# Reading a nanobody interface on Hfx-Cass5

The target is a bacterial Integron Cassette Protein Hfx-Cass5 domain-containing protein.

Target sequence: MRLTANIKQPDSEVKRLMIYDSEDGVYLFGYDKETDSNAIWDSWFEKVEYAIVASLEYGIDQTDWKEIPDPLENCQHDWIAPVRVKGREIGKPEWGKLEKLVNGKWIDL

Starting nanobody, numbered sequentially along the chain: QLQLVESGGGLVQAGGSMRLSCAASRNISNYPVGWHRQAPGKQRELVAKISIRNTYYADSVKGRFTISRDNTKNTVYLQMNSLKVEDTAVYYCAATIAMSLERYWGQGTQVTVSS

All structures and effects on binding here are computed rather than measured, and reflect how a prediction judges each interface.

## Met99→Ala

Is Met99→Ala, in the binder's CDR3 loop, an upgrade or a downgrade on the starting design? A large predicted upgrade. Methionine rests against target Asp78, while alanine gives that up and keeps the backbone hydrogen bond with target His77. The backbone may be what matters here, though the contacts do not explain so large a gain. This variant becomes the reference, the design on which further mutations are made and against which they are judged.

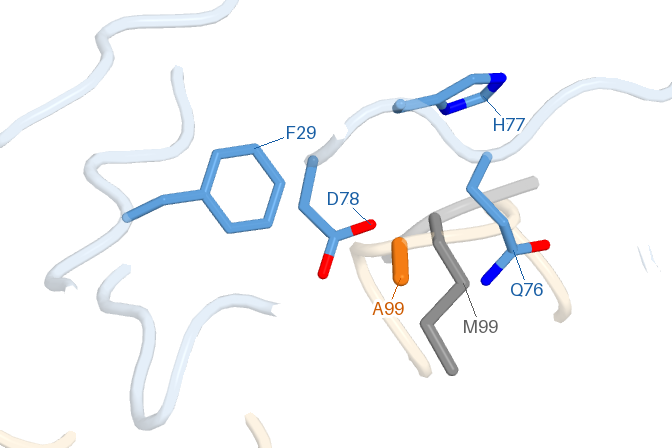
Met99→Ala near target His77 and Asp78, with the old side chain gray, the new one orange and target residues blue. Throughout, dashed lines are the polar contacts of just the one model drawn; the description keeps to bonds found in a majority of the models.

## Ile52→Arg

After Ile52→Arg in CDR2, does binding go down? No, it is predicted to stay about level. Either side chain lies against target Trp41, so arginine's hydrocarbon stem may stand in for isoleucine. Binder Arg53 trades its Trp41 contact for a salt bridge with target Glu57. The reference keeps isoleucine.

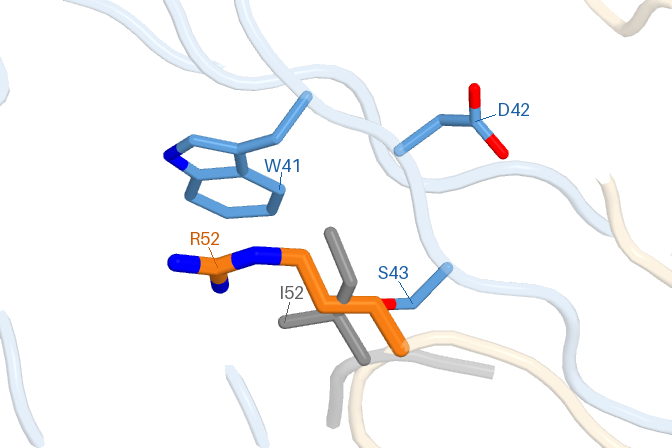
Ile52→Arg with target Trp41, Asp42 and Ser43.

## Tyr56→Leu and Ser100→Asp

Do Tyr56→Leu in CDR2 and Ser100→Asp in CDR3 do anything to binding? Yes, together they are predicted to weaken it greatly. In the reference, Tyr56 lies against target Trp44 and Glu46, while Ser100 grazes target Gln76, His77 and Arg88. The variant cannot be placed reliably on the target, and this step cannot divide the blame. Neither mutation is kept.

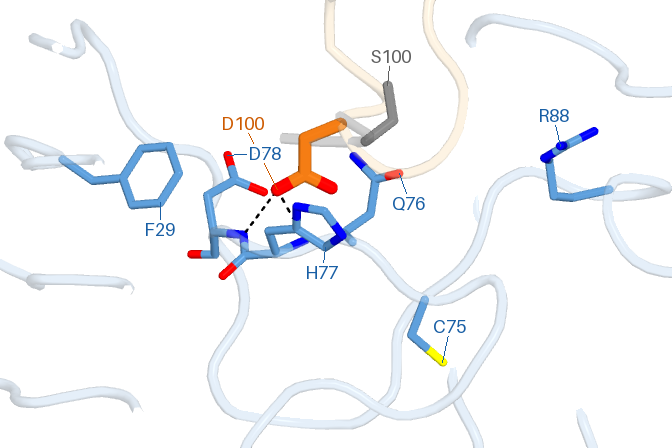
Ser100→Asp near target Gln76, His77 and Arg88.

## Ser100→Lys

What word describes the predicted effect of Ser100→Lys? Decline, and a steep one. The position gains a hydrogen bond from its backbone to target Arg88, but binder Pro32 and Leu101 lose contact with target Tyr27. A long, positive side chain may sit poorly near arginine and shift the loop. Serine stays.

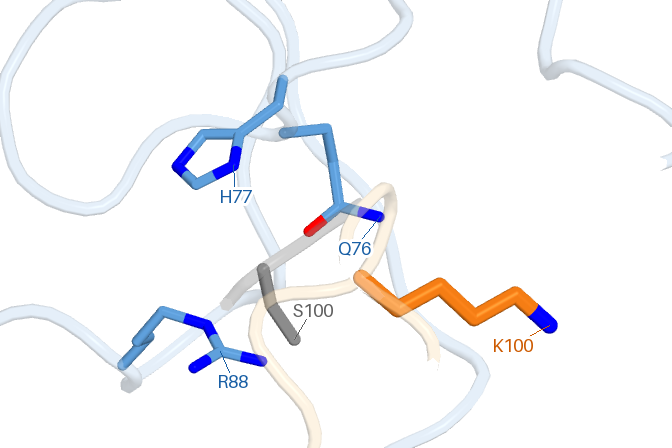
Ser100→Lys with target Gln76, His77 and Arg88.

## Tyr56→Asp and Glu102→Arg

With Tyr56→Asp and Glu102→Arg, is binding tighter, looser or the same? Much looser, by prediction. The pair removes the ring that meets target Trp44 and Glu46 and reverses a CDR3 charge beside target Trp95. No dependable bound arrangement emerges, and either mutation could be responsible. Both are dropped.

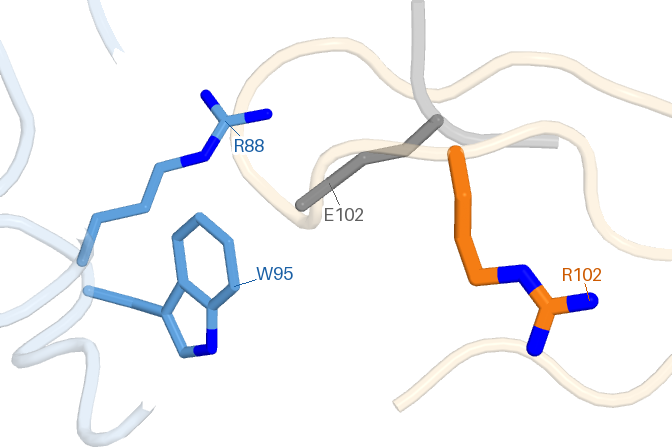
Glu102→Arg laid onto the earlier design's pose, with target Arg88 and Trp95.

## Asn54→Gly and Ser100→Thr

Does a binder with Asn54→Gly and Ser100→Thr at least match the reference? No, its predicted binding falls far short. Asn54, in CDR2, hydrogen-bonds to the backbone of target Trp44 and touches Phe45, whereas glycine holds no lasting contact. Threonine leans on target Arg88, which serine only brushes. Losing asparagine is a plausible cause, but this step does not isolate it. The reference stands.

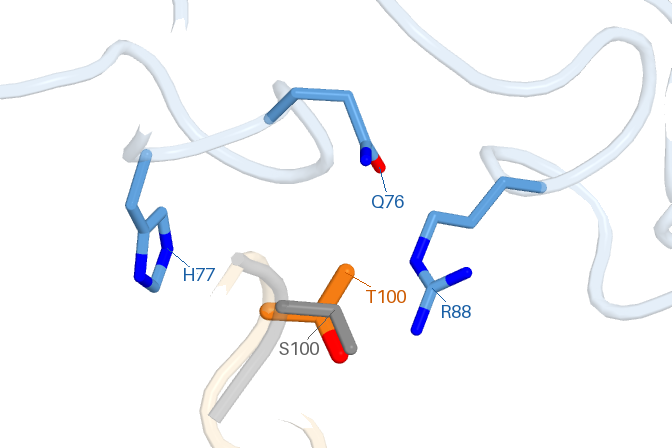
Ser100→Thr with target Gln76, His77 and Arg88.

## Asn54→Gly

Is Asn54→Gly alone an upgrade or a downgrade? A large predicted downgrade, enough to rule it out even without the threonine. Glycine has no side chain to reach target Trp44 or Phe45, and the binder's placement becomes uncertain. Asparagine probably helps fasten CDR2 to this target strand.

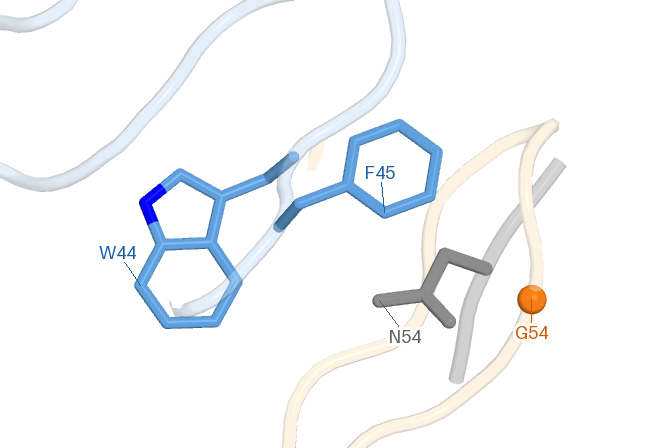
Asn54→Gly laid onto the earlier design's pose, with target Trp44 and Phe45.

## Arg103→His

Does binding drop after Arg103→His in CDR3? No, it is predicted to rise instead. The salt bridge with target Asp24 becomes a hydrogen bond, while binder Ile52 gains a backbone hydrogen bond to target Ser43 and binder Arg53 settles against that serine. The benefit may come from this reseating of CDR2. The His103 variant is the new reference.

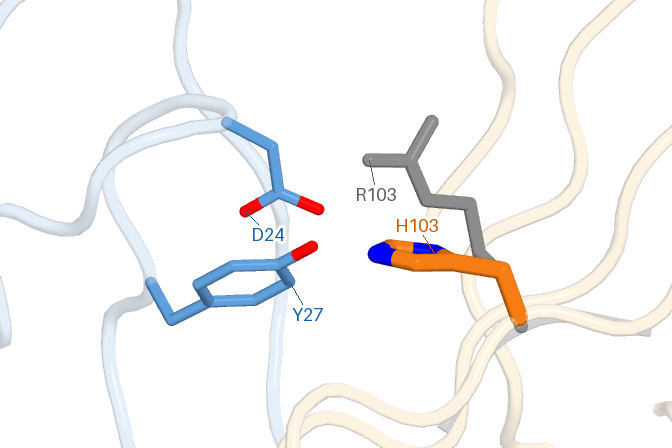
Arg103→His with target Asp24 and Tyr27.

## Asn54→Tyr

Does Asn54→Tyr affect binding at all? Yes, it weakens the predicted binding. In this reference, asparagine also hydrogen-bonds to target Glu46. Tyrosine keeps that bond and spreads across target Trp44, Phe45, Glu46 and Tyr50, but loses the bond to the Trp44 backbone. Extra surface apparently cannot replace it, and asparagine stays.

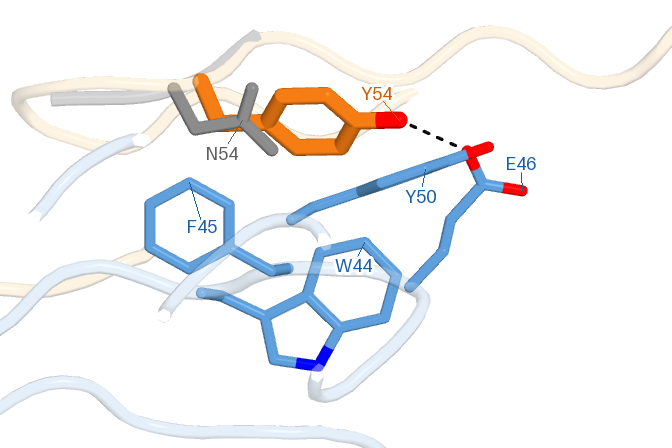
Asn54→Tyr with target Trp44, Phe45, Glu46 and Tyr50.

## Pro32→Arg

What does Pro32→Arg in CDR1 bring to predicted binding? Decline, by a wide margin. Proline nestles against target Tyr27, Asp42 and Trp44. Arginine swaps that fit for a salt bridge with Asp42, and CDR2 loses hydrogen bonds to target Ser43 and Trp44. A compact shape seems to matter more here than charge pairing, so proline remains.

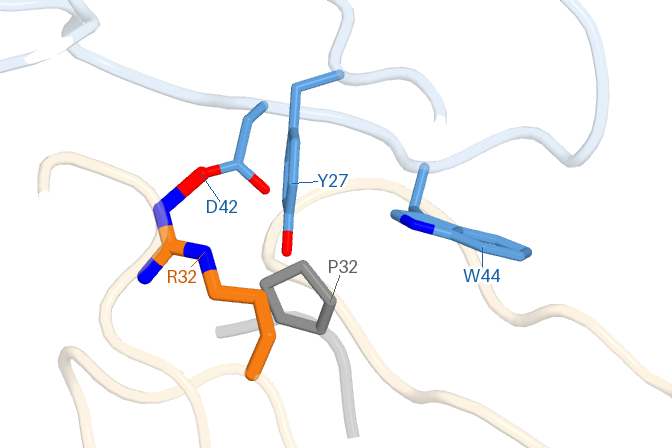
Pro32→Arg with target Tyr27, Asp42 and Trp44.

## Asn54→Leu

What is the verdict on Asn54→Leu: tighter, looser or the same? Far looser in the prediction, with no trustworthy placement on the target. Leucine is close to asparagine in size, but its side chain cannot hydrogen-bond to target Trp44 or Glu46, which suggests that filling the space is not enough. It is set aside.

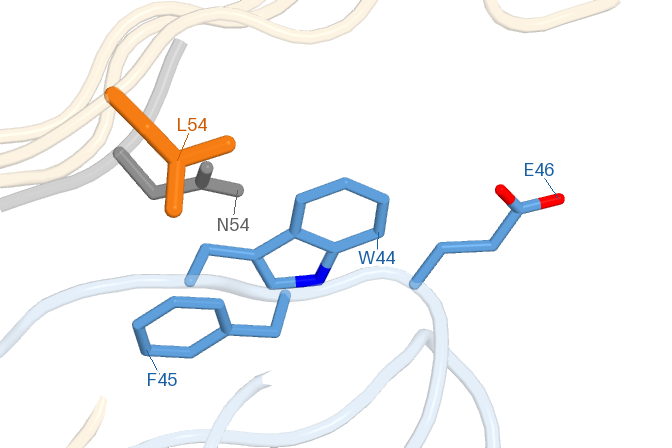
Asn54→Leu with target Trp44, Phe45 and Glu46.

## Tyr56→Thr

Does Tyr56→Thr clear the bar set by the reference? No, its predicted binding falls well below it. Tyrosine covers target Trp44 and Glu46, and with threonine the binder finds no convincing position. Threonine is probably too short to replace the ring, a reading that also fits the paired steps with leucine and aspartate. Tyrosine is retained.

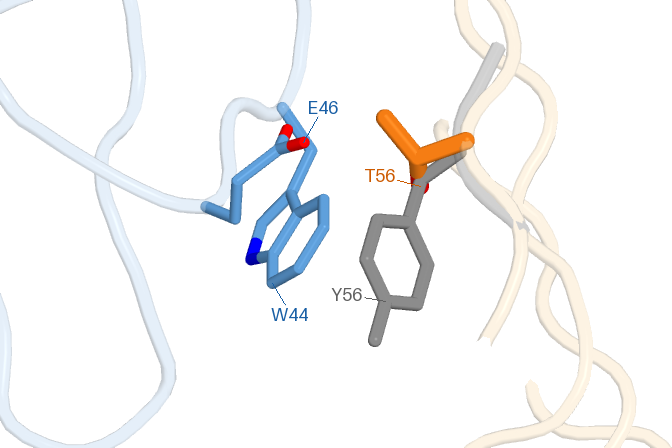
Tyr56→Thr laid onto the earlier design's pose, with target Trp44 and Glu46.

## Asn54→Met

Would Asn54→Met be an upgrade or a downgrade? A severe downgrade, as modelled. Methionine still touches target Phe45, but the hydrogen bonds to target Trp44 and Glu46 disappear, as does binder Ile52's bond to target Ser43. As with leucine, a greasy side chain seems ill suited to these polar partners. The reference is unchanged.

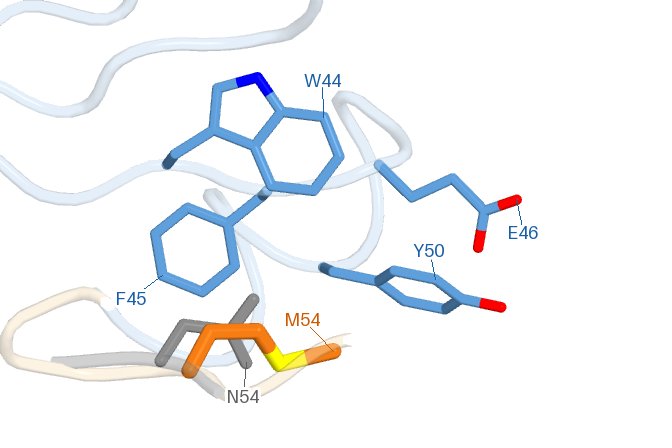
Asn54→Met with target Trp44, Phe45, Glu46 and Tyr50.

## Ser51→Met

Does binding go down with Ser51→Met in CDR2? Yes, it is predicted to fall sharply. Serine sits against target Ser43 and hydrogen-bonds to the Trp44 backbone. Methionine touches those residues without the bond, and binder Ile52 and Arg53 lose their backbone bonds to Ser43. Its bulk may pry the loop from the strand, and it is not kept.

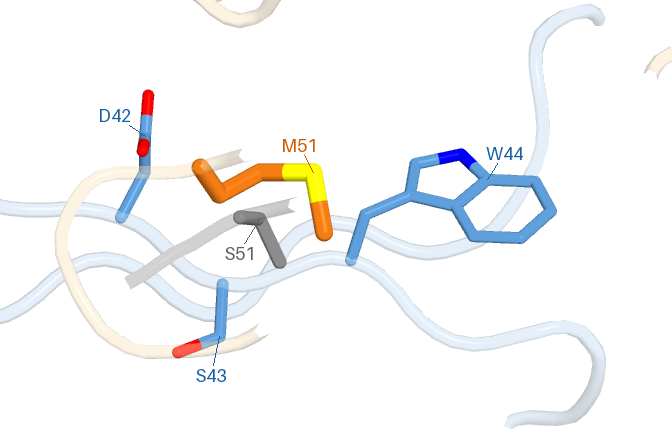
Ser51→Met with target Asp42, Ser43 and Trp44.

## Thr96→Ile

Does Thr96→Ile in CDR3 make any difference? Yes, computed binding is much weaker. Threonine rests on target Tyr27, while the larger isoleucine only skims Tyr27 and Asp24. Contacts shift elsewhere too: binder Lys49 gains a salt bridge with Asp24, but binder Ser51 loses its bond to target Trp44. The whole binder may be sitting differently. Threonine stays.

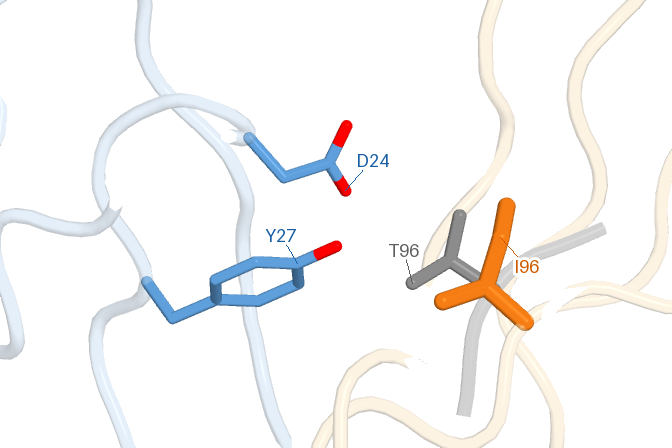
Thr96→Ile with target Asp24 and Tyr27.

## Arg53→Leu and His103→Lys

Which word sums up predicted binding after Arg53→Leu and His103→Lys? Improvement. Leucine gives up arginine's hydrogen bond to target Tyr58 but preserves the contacts with target Trp41 and Ser43. Lysine turns the hydrogen bond with target Asp24 into a salt bridge, and binder Ser51 gains a hydrogen bond to Ser43. A nonpolar side chain plausibly suits tryptophan, as a positive one suits aspartate, but neither mutation can be credited alone. Both enter the reference.

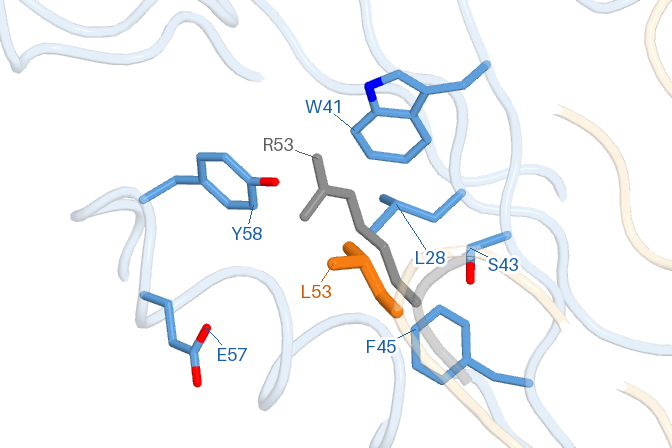
Arg53→Leu near target Trp41, Ser43 and Tyr58.

## Asn54→Ser

Is binding tighter, looser or the same with Asn54→Ser? Looser, the prediction says. Serine preserves the bond to the target's Trp44 backbone and the contact with Phe45, but loses the bond to Glu46, perhaps because it is shorter. This complements the tyrosine step and suggests that each bond contributes. The reference keeps asparagine.

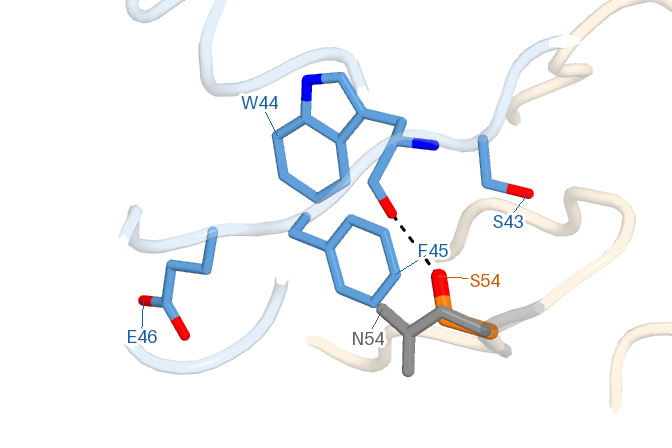
Asn54→Ser with target Ser43, Trp44, Phe45 and Glu46.

## Ala98→Pro

Is the CDR3 variant Ala98→Pro at least as good as the reference? No, it is predicted to bind far less well. Proline meets target Tyr27 and Phe29 as alanine does, yet binder Thr96 loses contact with Tyr27 and binder Ala99 with target Asp78. Proline's constrained backbone may distort the loop around it. Alanine remains.

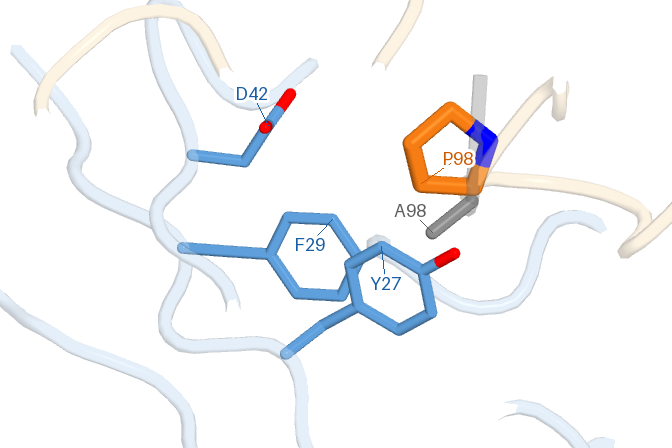
Ala98→Pro with target Tyr27, Phe29 and Asp42.

## Pro32→Arg in a different background

With binder Leu53 and Lys103 in place, is Pro32→Arg an upgrade or a downgrade? Again a large predicted downgrade. Proline now contacts target Tyr27, Asp42, Ser43 and Trp44, and the arginine variant has no reliable bound position. The site still appears to suit a compact residue, and the reference holds.

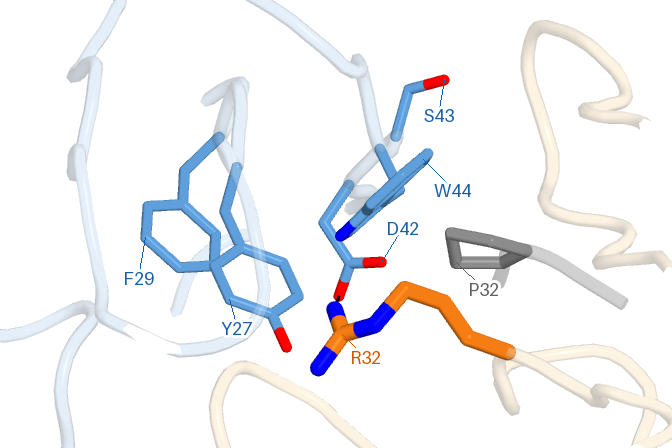
Pro32→Arg near target Tyr27, Asp42, Ser43 and Trp44.

## What this target wants from a binder

The best-ranked variant carries Arg53→Leu, Met99→Ala and Arg103→Lys relative to the start. It is predicted to bind far better, and its interface is modelled with confidence.

Its sequence: QLQLVESGGGLVQAGGSMRLSCAASRNISNYPVGWHRQAPGKQRELVAKISILNTYYADSVKGRFTISRDNTKNTVYLQMNSLKVEDTAVYYCAATIAASLEKYWGQGTQVTVSS

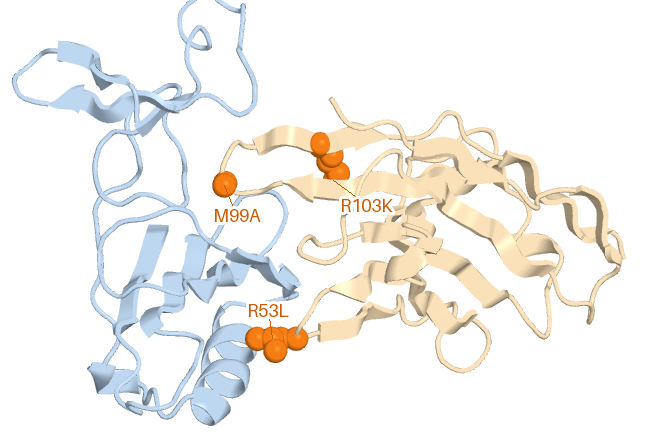
The whole final complex, with the target pale blue, the binder pale orange and side chains that differ from the start as orange spheres.

The predictions favor a binder that fits closely along the target strand from Ile40 to Phe45. In CDR2, that means a small hydrogen-bonding serine at 51, asparagine at 54 to reach the target's Trp44 backbone and Glu46, and tyrosine's ring at 56 against Trp44. Binder positions 52 and 53, beside target Trp41, look more tolerant, accepting a branched nonpolar side chain or arginine. In CDR1, compact Pro32 is preferred against target Tyr27 and Trp44.

In CDR3, the predictions favor small residues: Thr96 and Ala98 against target Tyr27, Ala99 with its backbone paired to target His77, and Ser100 beside target Arg88. Position 103 supplies a polar partner for target Asp24, with histidine ranking above arginine, and lysine ranking highest when accompanied by Leu53.

They disfavor added bulk at binder positions 32, 51, 96 and 99, lysine at 100, proline at 98, and every tested replacement of Asn54 or Tyr56. A new salt bridge or broader contact is not expected to help when it costs hydrogen bonds to the target strand.